The binder covers a surface of the ADF-H domain-containing protein from Emiliania huxleyi that is made largely of loops. An acidic loop bearing an isoleucine lies beside a proline-rich loop, and further acidic residues cluster at the start of a nearby helix. All structures and binding effects described here are computed, and none has been measured.

Target sequence: MYMADEVLGYKMADGMSAAIKSFQLRGSSGDAMVIRIVHSSDELQIEESCKGLSSIEDLAEKIEDAIEPRYLLFIHKQSHTDGRVSYPIAFVVFMPPNVPASLKMMYTRLVPALVEKFRVAKQFSLSDPEDLTTEWLEEKLAGR

Starting binder, a 79-residue helical minibinder: VSYRFRQLLAAFQFRLARLRAIVDAGRAGPRTRRRYERLARRYRRFRREHAGDPPDEETERALALFEYYLERLRRRLAQ

A model of the two together, with the target as the first chain:
């Protein structure tokens, strides 16, 4: 297949589209992806894939020292008051403080297309890994 | 100092300011104490990892000020 997936001039790295599709269709709760833009190659790349994390707090540990933005995907097990269980994919844009404006713009511009590509209802943003908690996530997913 | 150094310091300053705000509001609890402990541990690691990259005078003053407030917060959380 030559028709490369692109998002505003950034291509998905080799195998990334297939990995995202597998994540969406066959992923389990606690699976996560950390995604970055690699400016030198104009690519989106999966920096890390995680399987079976106990909670989103474990994902927060993966980004604790990141000084540049990251896109985060996490599969959450959501229990509903009617007894139903669902497995929403959370899409979080991690934007650390004091990021240069050009880098912030670069990550922000891609968000609408990535919301569509990842098949999520919306995105959430935060700047402090300590805010990336199960309580926060459940509030955000429910507070619609 | 390097770009990474500046960005990490900015992140530490941001996180300390957030903890100070929680304590100032009288909302400190066990979770706040654990966040402080993680912050302090990570800051000590940061300083060790960058010991070979001496800061200029302005950065040195910022580090000294950060460490002063970090210690004051420790004392407040110990009350």
């Amino acid at each position: 297949m030559y028709m490369a997936d692109e998002v505003l001039g950034y291509k998905m790295a080799d195998g990334m589209s297939a990995a995202i599709k597998s994540f969406q269709l066959r992923g389990s709760s606690g699976d996560a992806m950390v995604i970055r833009i690699v400016h030198s190659s104009d690519e989106l790349q999966i920096e890390e894939s995680c399987k079976g994390l106990s909670s989103i707090e474990d994902l927060a540990e993966k980004i604790e020292d990141a000084i540049e933005p990251r896109y985060l995907l996490f599969i959450h097990k959501q229990s509903h008051t009617d007894g139903r269980v669902s497995y929403p994919i959370a899409f979080v844009v991690f934007m650390p403080p004091n990021v240069p404006a050009s880098l912030k713009m670069m990550y922000t511009r891609l968000v609408p297309a990535l919301v569509e590509k990842f098949r999520v209802a919306k995105q959430f943003s935060l700047s402090d890994p300590e805010d990336l908690t199960t309580e926060w996530l459940e509030e955000k997913l429910a507070g619609r | 100092v390097s770009y990474r150094f500046r960005q990490l310091l900015a992140a530490f300053q941001f996180r300390l300011a957030r903890l100070r705000a929680i304590v100032d509001a009288g909302r400190a609890g066990p979770r706040t104490r654990r966040r402080y402990e993680r912050l302090a541990r990570r800051y000590r690691r940061f300083r060790r990892e960058h010991a070979g990259d001496p800061p200029d005078e302005e950065t040195e003053r910022a580090l000294a000020l950060f460490e002063y407030y970090l210690e004051r917060l420790r004392r407040r959380l110990a009350q």

The binder's first helix lies across target Ile67, Pro97 and Asn98, while arginines on its first and second helices pair with target carboxylates. Every substitution is in the binder, and each mutant is compared with the parent sequence, the best design up to that point.

Changing arginine 35 to tyrosine, in the second helix, is predicted to be neutral. The salt bridge to target Asp128 becomes a hydrogen bond, and contact with target Glu130 persists. A polar aromatic side chain appears adequate in this background, but the substitution is not kept.

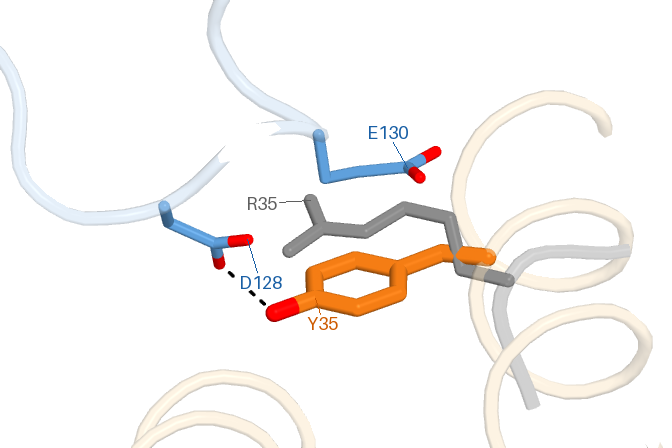
Arginine 35 to tyrosine beside target Asp128 and Glu130, with the old side chain in gray, the new one in orange and target residues in blue. The close-ups each come from a single predicted structure, whose polar contacts are dashed; the text follows the consensus of the predictions, so the two can differ.

With alanine 11 changed to isoleucine, in the first helix, predicted affinity increases. The alanine only grazes target Pro97, whereas isoleucine rests against both Pro97 and Ile67. The larger side chain probably fills a nonpolar gap between the two loops. Ile11 joins the parent sequence.

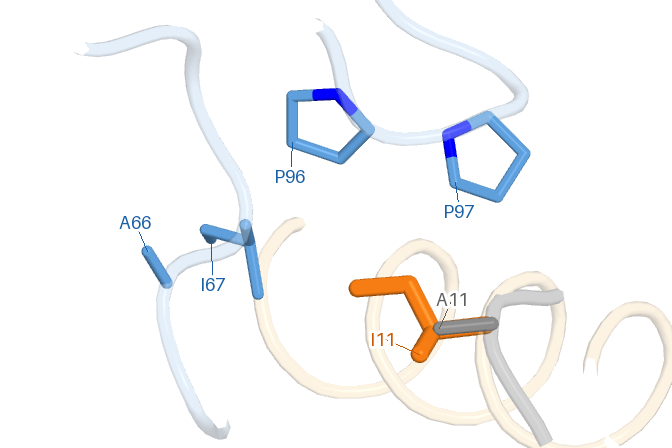
Alanine 11 to isoleucine, with target Ala66, Ile67, Pro96 and Pro97.

Substituting isoleucine 11 to methionine is predicted to be highly deleterious. Methionine keeps the contact with target Ile67 but loses Pro97. Both side chains are hydrophobic, which suggests that the compact, branched shape of isoleucine matters for engaging both loops.

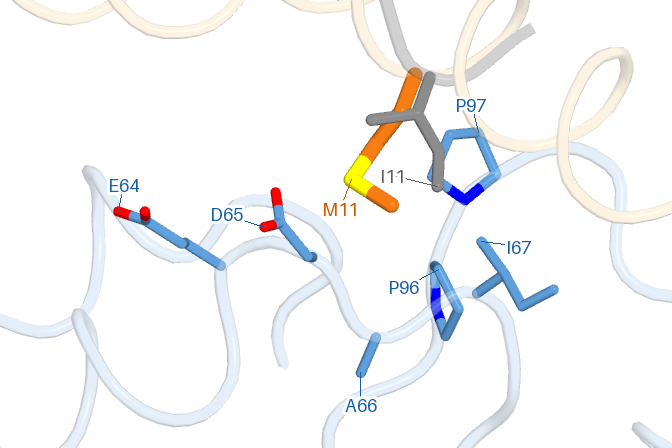
Isoleucine 11 to methionine, with target residues 64 to 67, Pro96 and Pro97.

The leucine 63 to phenylalanine mutant, altered in the third helix, is predicted to bind about as well as the parent sequence. Neither side chain makes lasting contact with the target. A new salt bridge between binder Arg35 and target Asp131 brings no evident benefit, and Leu63 stays.

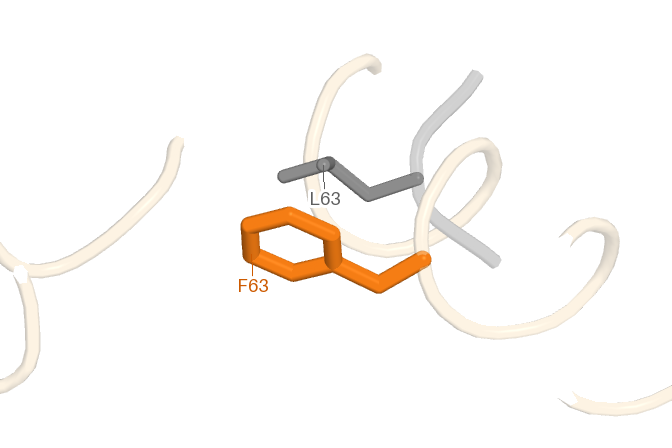
Leucine 63 to phenylalanine, with no target residue near enough to draw.

Together, threonine 32 to valine and arginine 42 to tyrosine, both in the second helix, are predicted to be beneficial. Position 32 stays clear of the target. Tyr42 lies against target Glu64 as the arginine did, but without the salt bridge, so that charge pair seems dispensable. Target Asp65 also gains a salt bridge from binder Arg4 and contact with binder Leu8. Neither substitution can be credited alone, and both are carried forward.

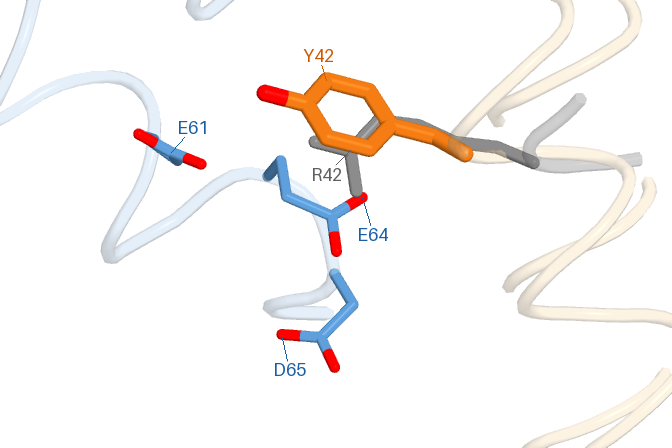
Arginine 42 to tyrosine, with target Glu61, Glu64 and Asp65.

Predicted affinity decreases when arginine 15 to lysine is combined with arginine 45 to lysine. In the parent sequence, Arg15 of the first helix hydrogen-bonds to the backbone of target Glu64, pairs with Asp128 and rests on Pro129. Lysine forms salt bridges with Glu64 and Asp128 but loses the backbone bond and the proline contact. On the second helix, Lys45 gives up the salt bridge to target Glu64 and only brushes Asp65. Charge is conserved, so arginine's reach and hydrogen-bonding geometry probably count at one or both sites.

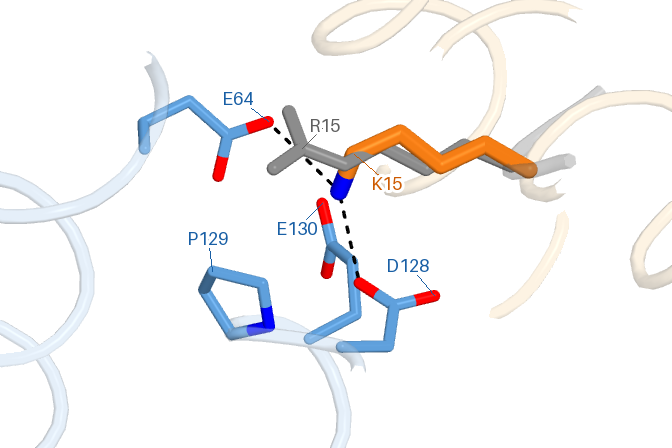
Arginine 15 to lysine, with target Glu64, Asp128, Pro129 and Glu130.

The pairing of arginine 35 to histidine with arginine 41 to tyrosine is predicted to be tolerated, with no gain. His35 retains contact with target Glu130 but not the salt bridge to Asp128, while position 41 loses only a marginal contact with target Glu61. A new salt bridge from binder Arg15 to target Glu64 may compensate. The parent sequence is unchanged.

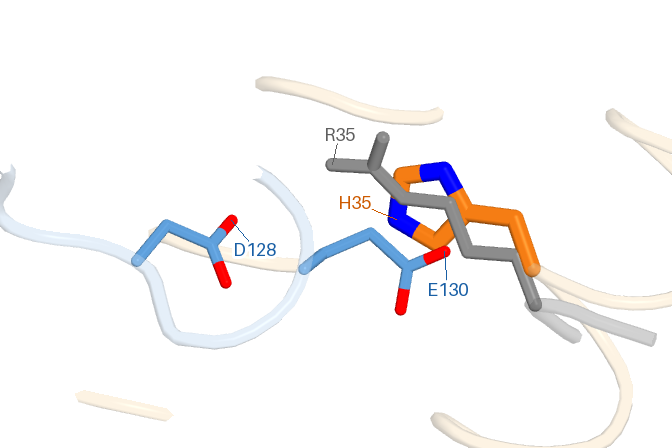
Arginine 35 to histidine, with target Asp128 and Glu130.

Arginine 35 to tyrosine, now in the background of Ile11, Val32 and Tyr42, is predicted to bind worse. As before, a hydrogen bond replaces the salt bridge to target Asp128. This time binder Arg4 and Leu8 also lose their interactions with target Asp65, and binder Arg31 loses its salt bridge to target Glu135, although binder Arg45 gains one to Asp65. The cost may lie in these distant changes, since the local exchange matches the earlier one.

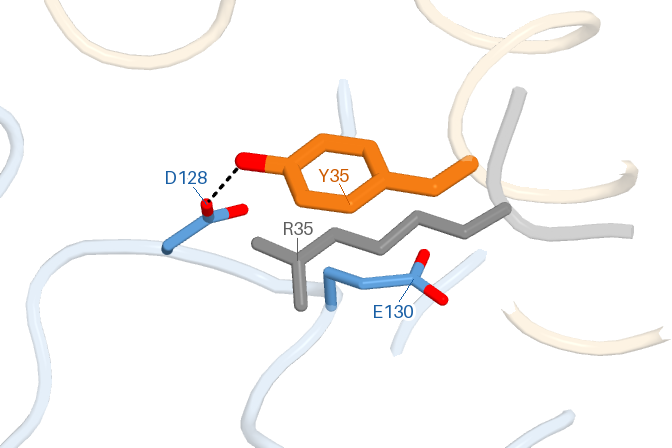
Arginine 35 to tyrosine in the newer background, with target Asp128 and Glu130.

Changing both phenylalanine 14 to histidine and arginine 15 to histidine is predicted to be damaging. The binder adopts a different pose. Phe14 spans target Pro97, Ser127 and Asp128, but His14 has no stable partner, and His15 touches target Ile67 in place of the arginine's contacts. Smaller and mostly uncharged, histidine probably substitutes poorly for a hydrophobic ring or a long cation, though the two effects cannot be separated.

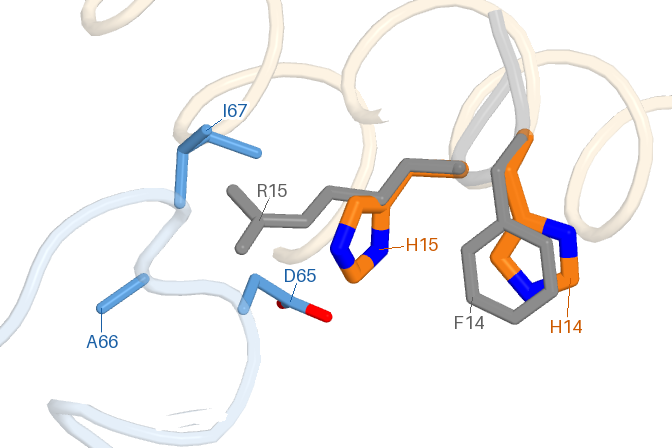
Phenylalanine 14 and arginine 15 to histidine, with the old binder laid onto the new pose beside target Asp65, Ala66 and Ile67.

For glutamine 7 to methionine, in the first helix, predicted affinity decreases sharply. The glutamine lies against target Ile67 and hydrogen-bonds to both the backbone and the side chain of Asn98. Methionine cannot reproduce these bonds and instead contacts target Pro100 in an altered pose. This single substitution suggests that the amide helps fix the helix against the proline-rich loop.

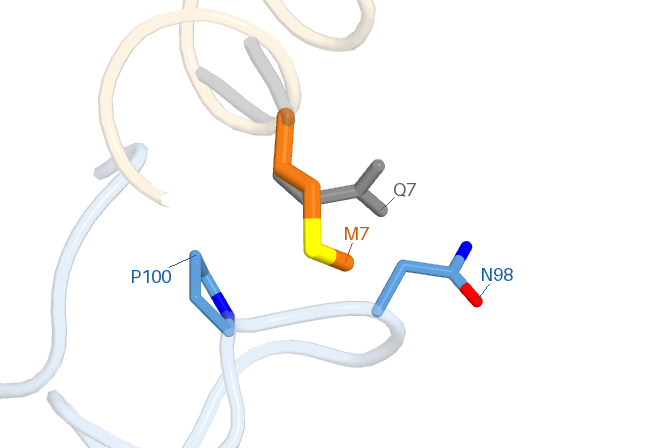
Glutamine 7 to methionine, with the old binder laid onto the new pose beside target Asn98 and Pro100.

A mutant carrying arginine 4 to serine and arginine 15 to glutamate is predicted to bind far worse. It cannot be placed reliably on the target, so its contacts are unknown. Serine is probably too short to reach target Asp65 and Ile67 as Arg4 does, and glutamate would put a negative charge near target Glu64 and Asp128. Repulsion is a plausible cause, but is not isolated here.

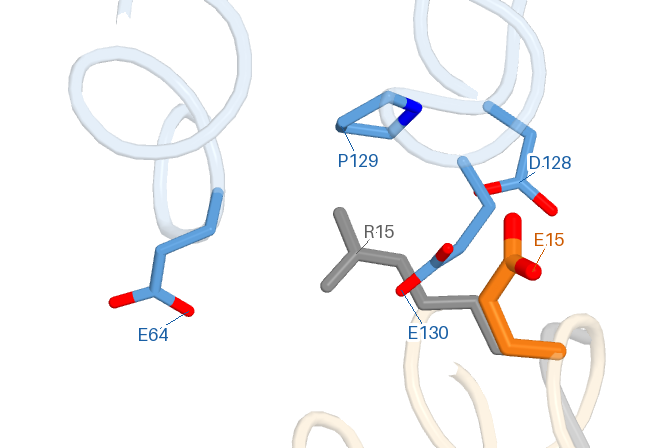
Arginine 15 to glutamate, with the mutant laid onto the earlier pose beside target Glu64, Asp128, Pro129 and Glu130.

Arginine 4 to glutamine with arginine 31 to lysine leaves predicted affinity essentially unchanged. In a different pose, Gln4 exchanges target Asp65 and Ile67 for contact with Pro100 and a hydrogen bond to Ser102. Lys31, on the second helix, loses the salt bridge to target Glu135. The new contacts may offset the losses, but neither substitution is adopted.

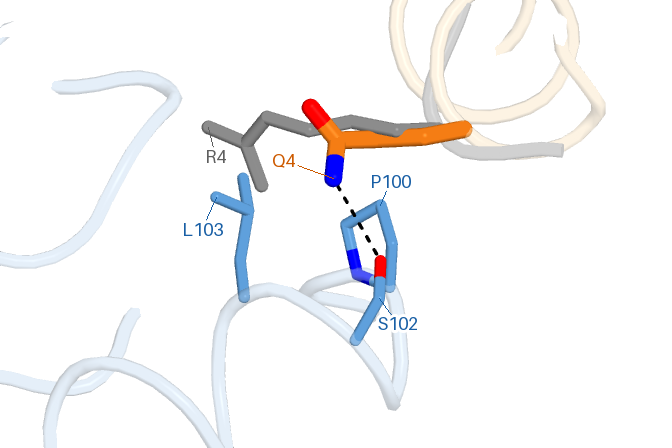
Arginine 4 to glutamine, with the old binder laid onto the new pose beside target Pro100, Ser102 and Leu103.

The combination of tyrosine 3 to asparagine and arginine 38 to glycine is predicted to be strongly deleterious. The pose changes, position 3 loses its contact with target Ile67, and position 38 trades a salt bridge to target Glu130 for a glancing contact with Asp65. Each of the first two helices thus loses a point of attachment, and glycine may also destabilize the second.

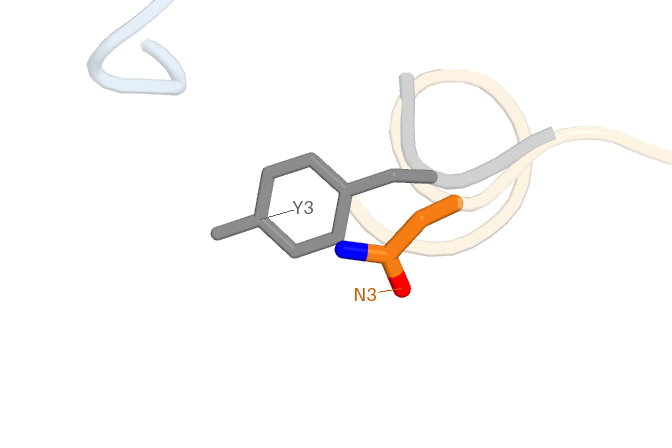
Tyrosine 3 to asparagine, with the old binder laid onto the new pose and no target residue near enough to draw.

Substituting arginine 41 to threonine is predicted to be neutral. Only the faint contact with target Glu61 disappears, consistent with a peripheral position on the second helix. The parent sequence keeps its arginine.

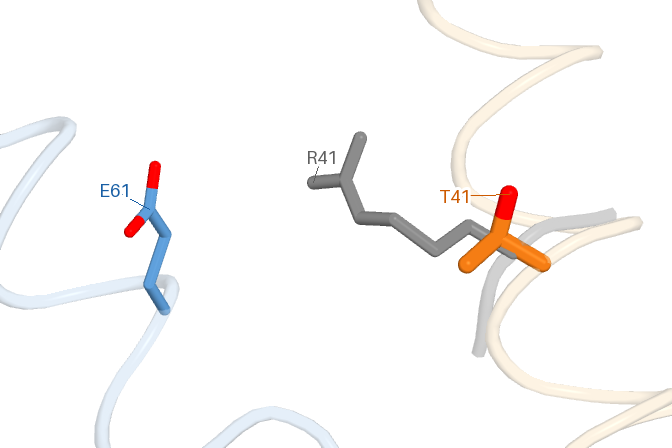
Arginine 41 to threonine, with target Glu61.

When tyrosine 3 to aspartate accompanies arginine 38 to leucine, predicted affinity decreases steeply. No dependable pose emerges. Aspartate replaces the ring that lay on target Ile67 with a charge like that of the surrounding loop, and leucine cannot pair with target Glu130. Leucine suits helices well, so helix disruption alone is unlikely to explain both mutants at these positions. Which position matters more is unresolved.

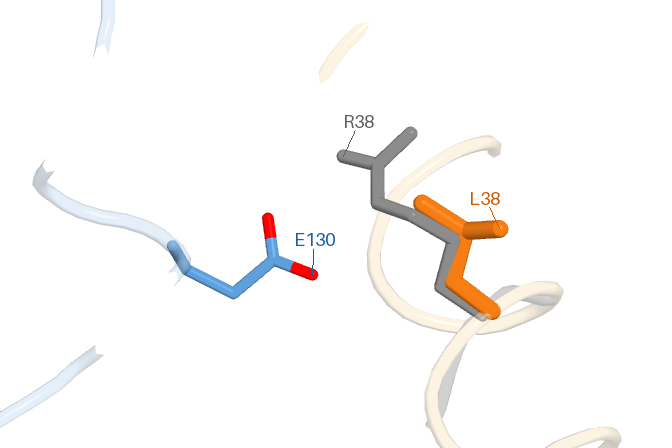
Arginine 38 to leucine, with the mutant laid onto the earlier pose beside target Glu130.

Leucine 8 to glutamine together with tyrosine 42 to methionine is predicted to be advantageous. Gln8, on the first helix, gives up contact with target Asp65 and only skims Ile67, while Met42 preserves the contact with target Glu64. Elsewhere, binder Tyr3 gains a hydrogen bond to target Glu68, Ile11 reaches target Pro96, and Arg45 pairs with target Asp65. The Tyr3 contact with Ile67 and the Arg4 salt bridge to Asp65 are lost. The benefit may come from this resettling, and both substitutions enter the parent sequence.

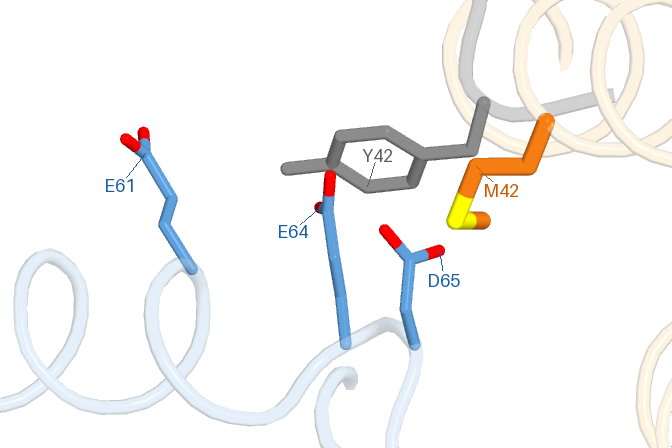
Tyrosine 42 to methionine, with target Glu61, Glu64 and Asp65.

The mutant with isoleucine 11 to leucine and arginine 31 to isoleucine is predicted to bind much worse. Leu11 keeps target Pro97 but exchanges Ile67 and Pro96 for Asp65, and Ile31 loses the salt bridge to target Glu135. Binder Tyr3, Arg15 and Arg45 also shed contacts. The Glu135 bridge was lost in an earlier neutral mutant, so side-chain shape at position 11 is the likelier cause, though it is not isolated.

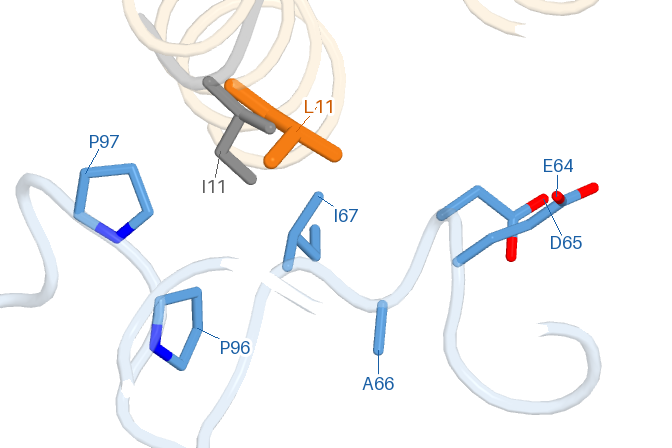
Isoleucine 11 to leucine, with target residues 64 to 67, Pro96 and Pro97.

Threonine 59 to leucine, in the third helix, has no appreciable effect on predicted affinity. The position faces no target residue closely in either form. Binder Gln7 moves its backbone hydrogen bonding from target Asn98 to Ile67 and Pro97, apparently an even exchange, and the substitution is not kept.

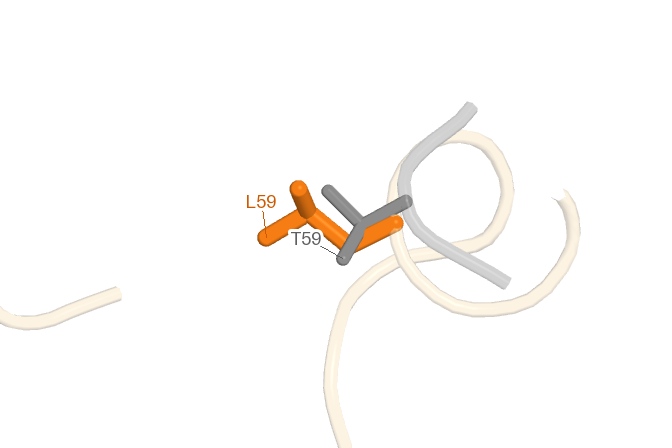
Threonine 59 to leucine, with no target residue near enough to draw.

The best design carries leucine 8 to glutamine, alanine 11 to isoleucine, threonine 32 to valine and arginine 42 to methionine. It is predicted to bind far better than the starting binder, with a confidently modelled interface.

Final sequence: VSYRFRQQLAIFQFRLARLRAIVDAGRAGPRVRRRYERLARMYRRFRREHAGDPPDEETERALALFEYYLERLRRRLAQ

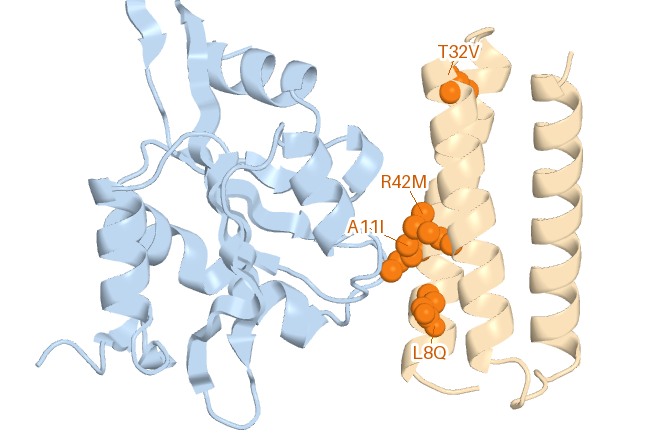
The final complex, with the target in pale blue, the binder in pale orange and side chains that differ from the start as orange spheres.

On this target, the predictions favor a helix that fits closely between the loops and is flanked by arginines. The clearest preferences are isoleucine at binder position 11, against target Ile67, Pro96 and Pro97, and glutamine at position 7, hydrogen-bonded to target Asn98. Paired substitutions support keeping aromatic rings at binder positions 3 and 14, and arginines at 15, 38 and 45 to meet target Asp128, Glu130, Glu64 and Asp65. Binder Arg18 also pairs with target Asp128 and Asp131 but is untested, and the value of Arg35 depends on the background. Position 42 accepts an uncharged side chain against target Glu64, and positions 41, 59 and 63 are indifferent to the changes tried. The predictions argue against methionine at 7 or 11, probably against leucine at 11, and against shortening the interface aromatics or placing acidic side chains near the target's carboxylates.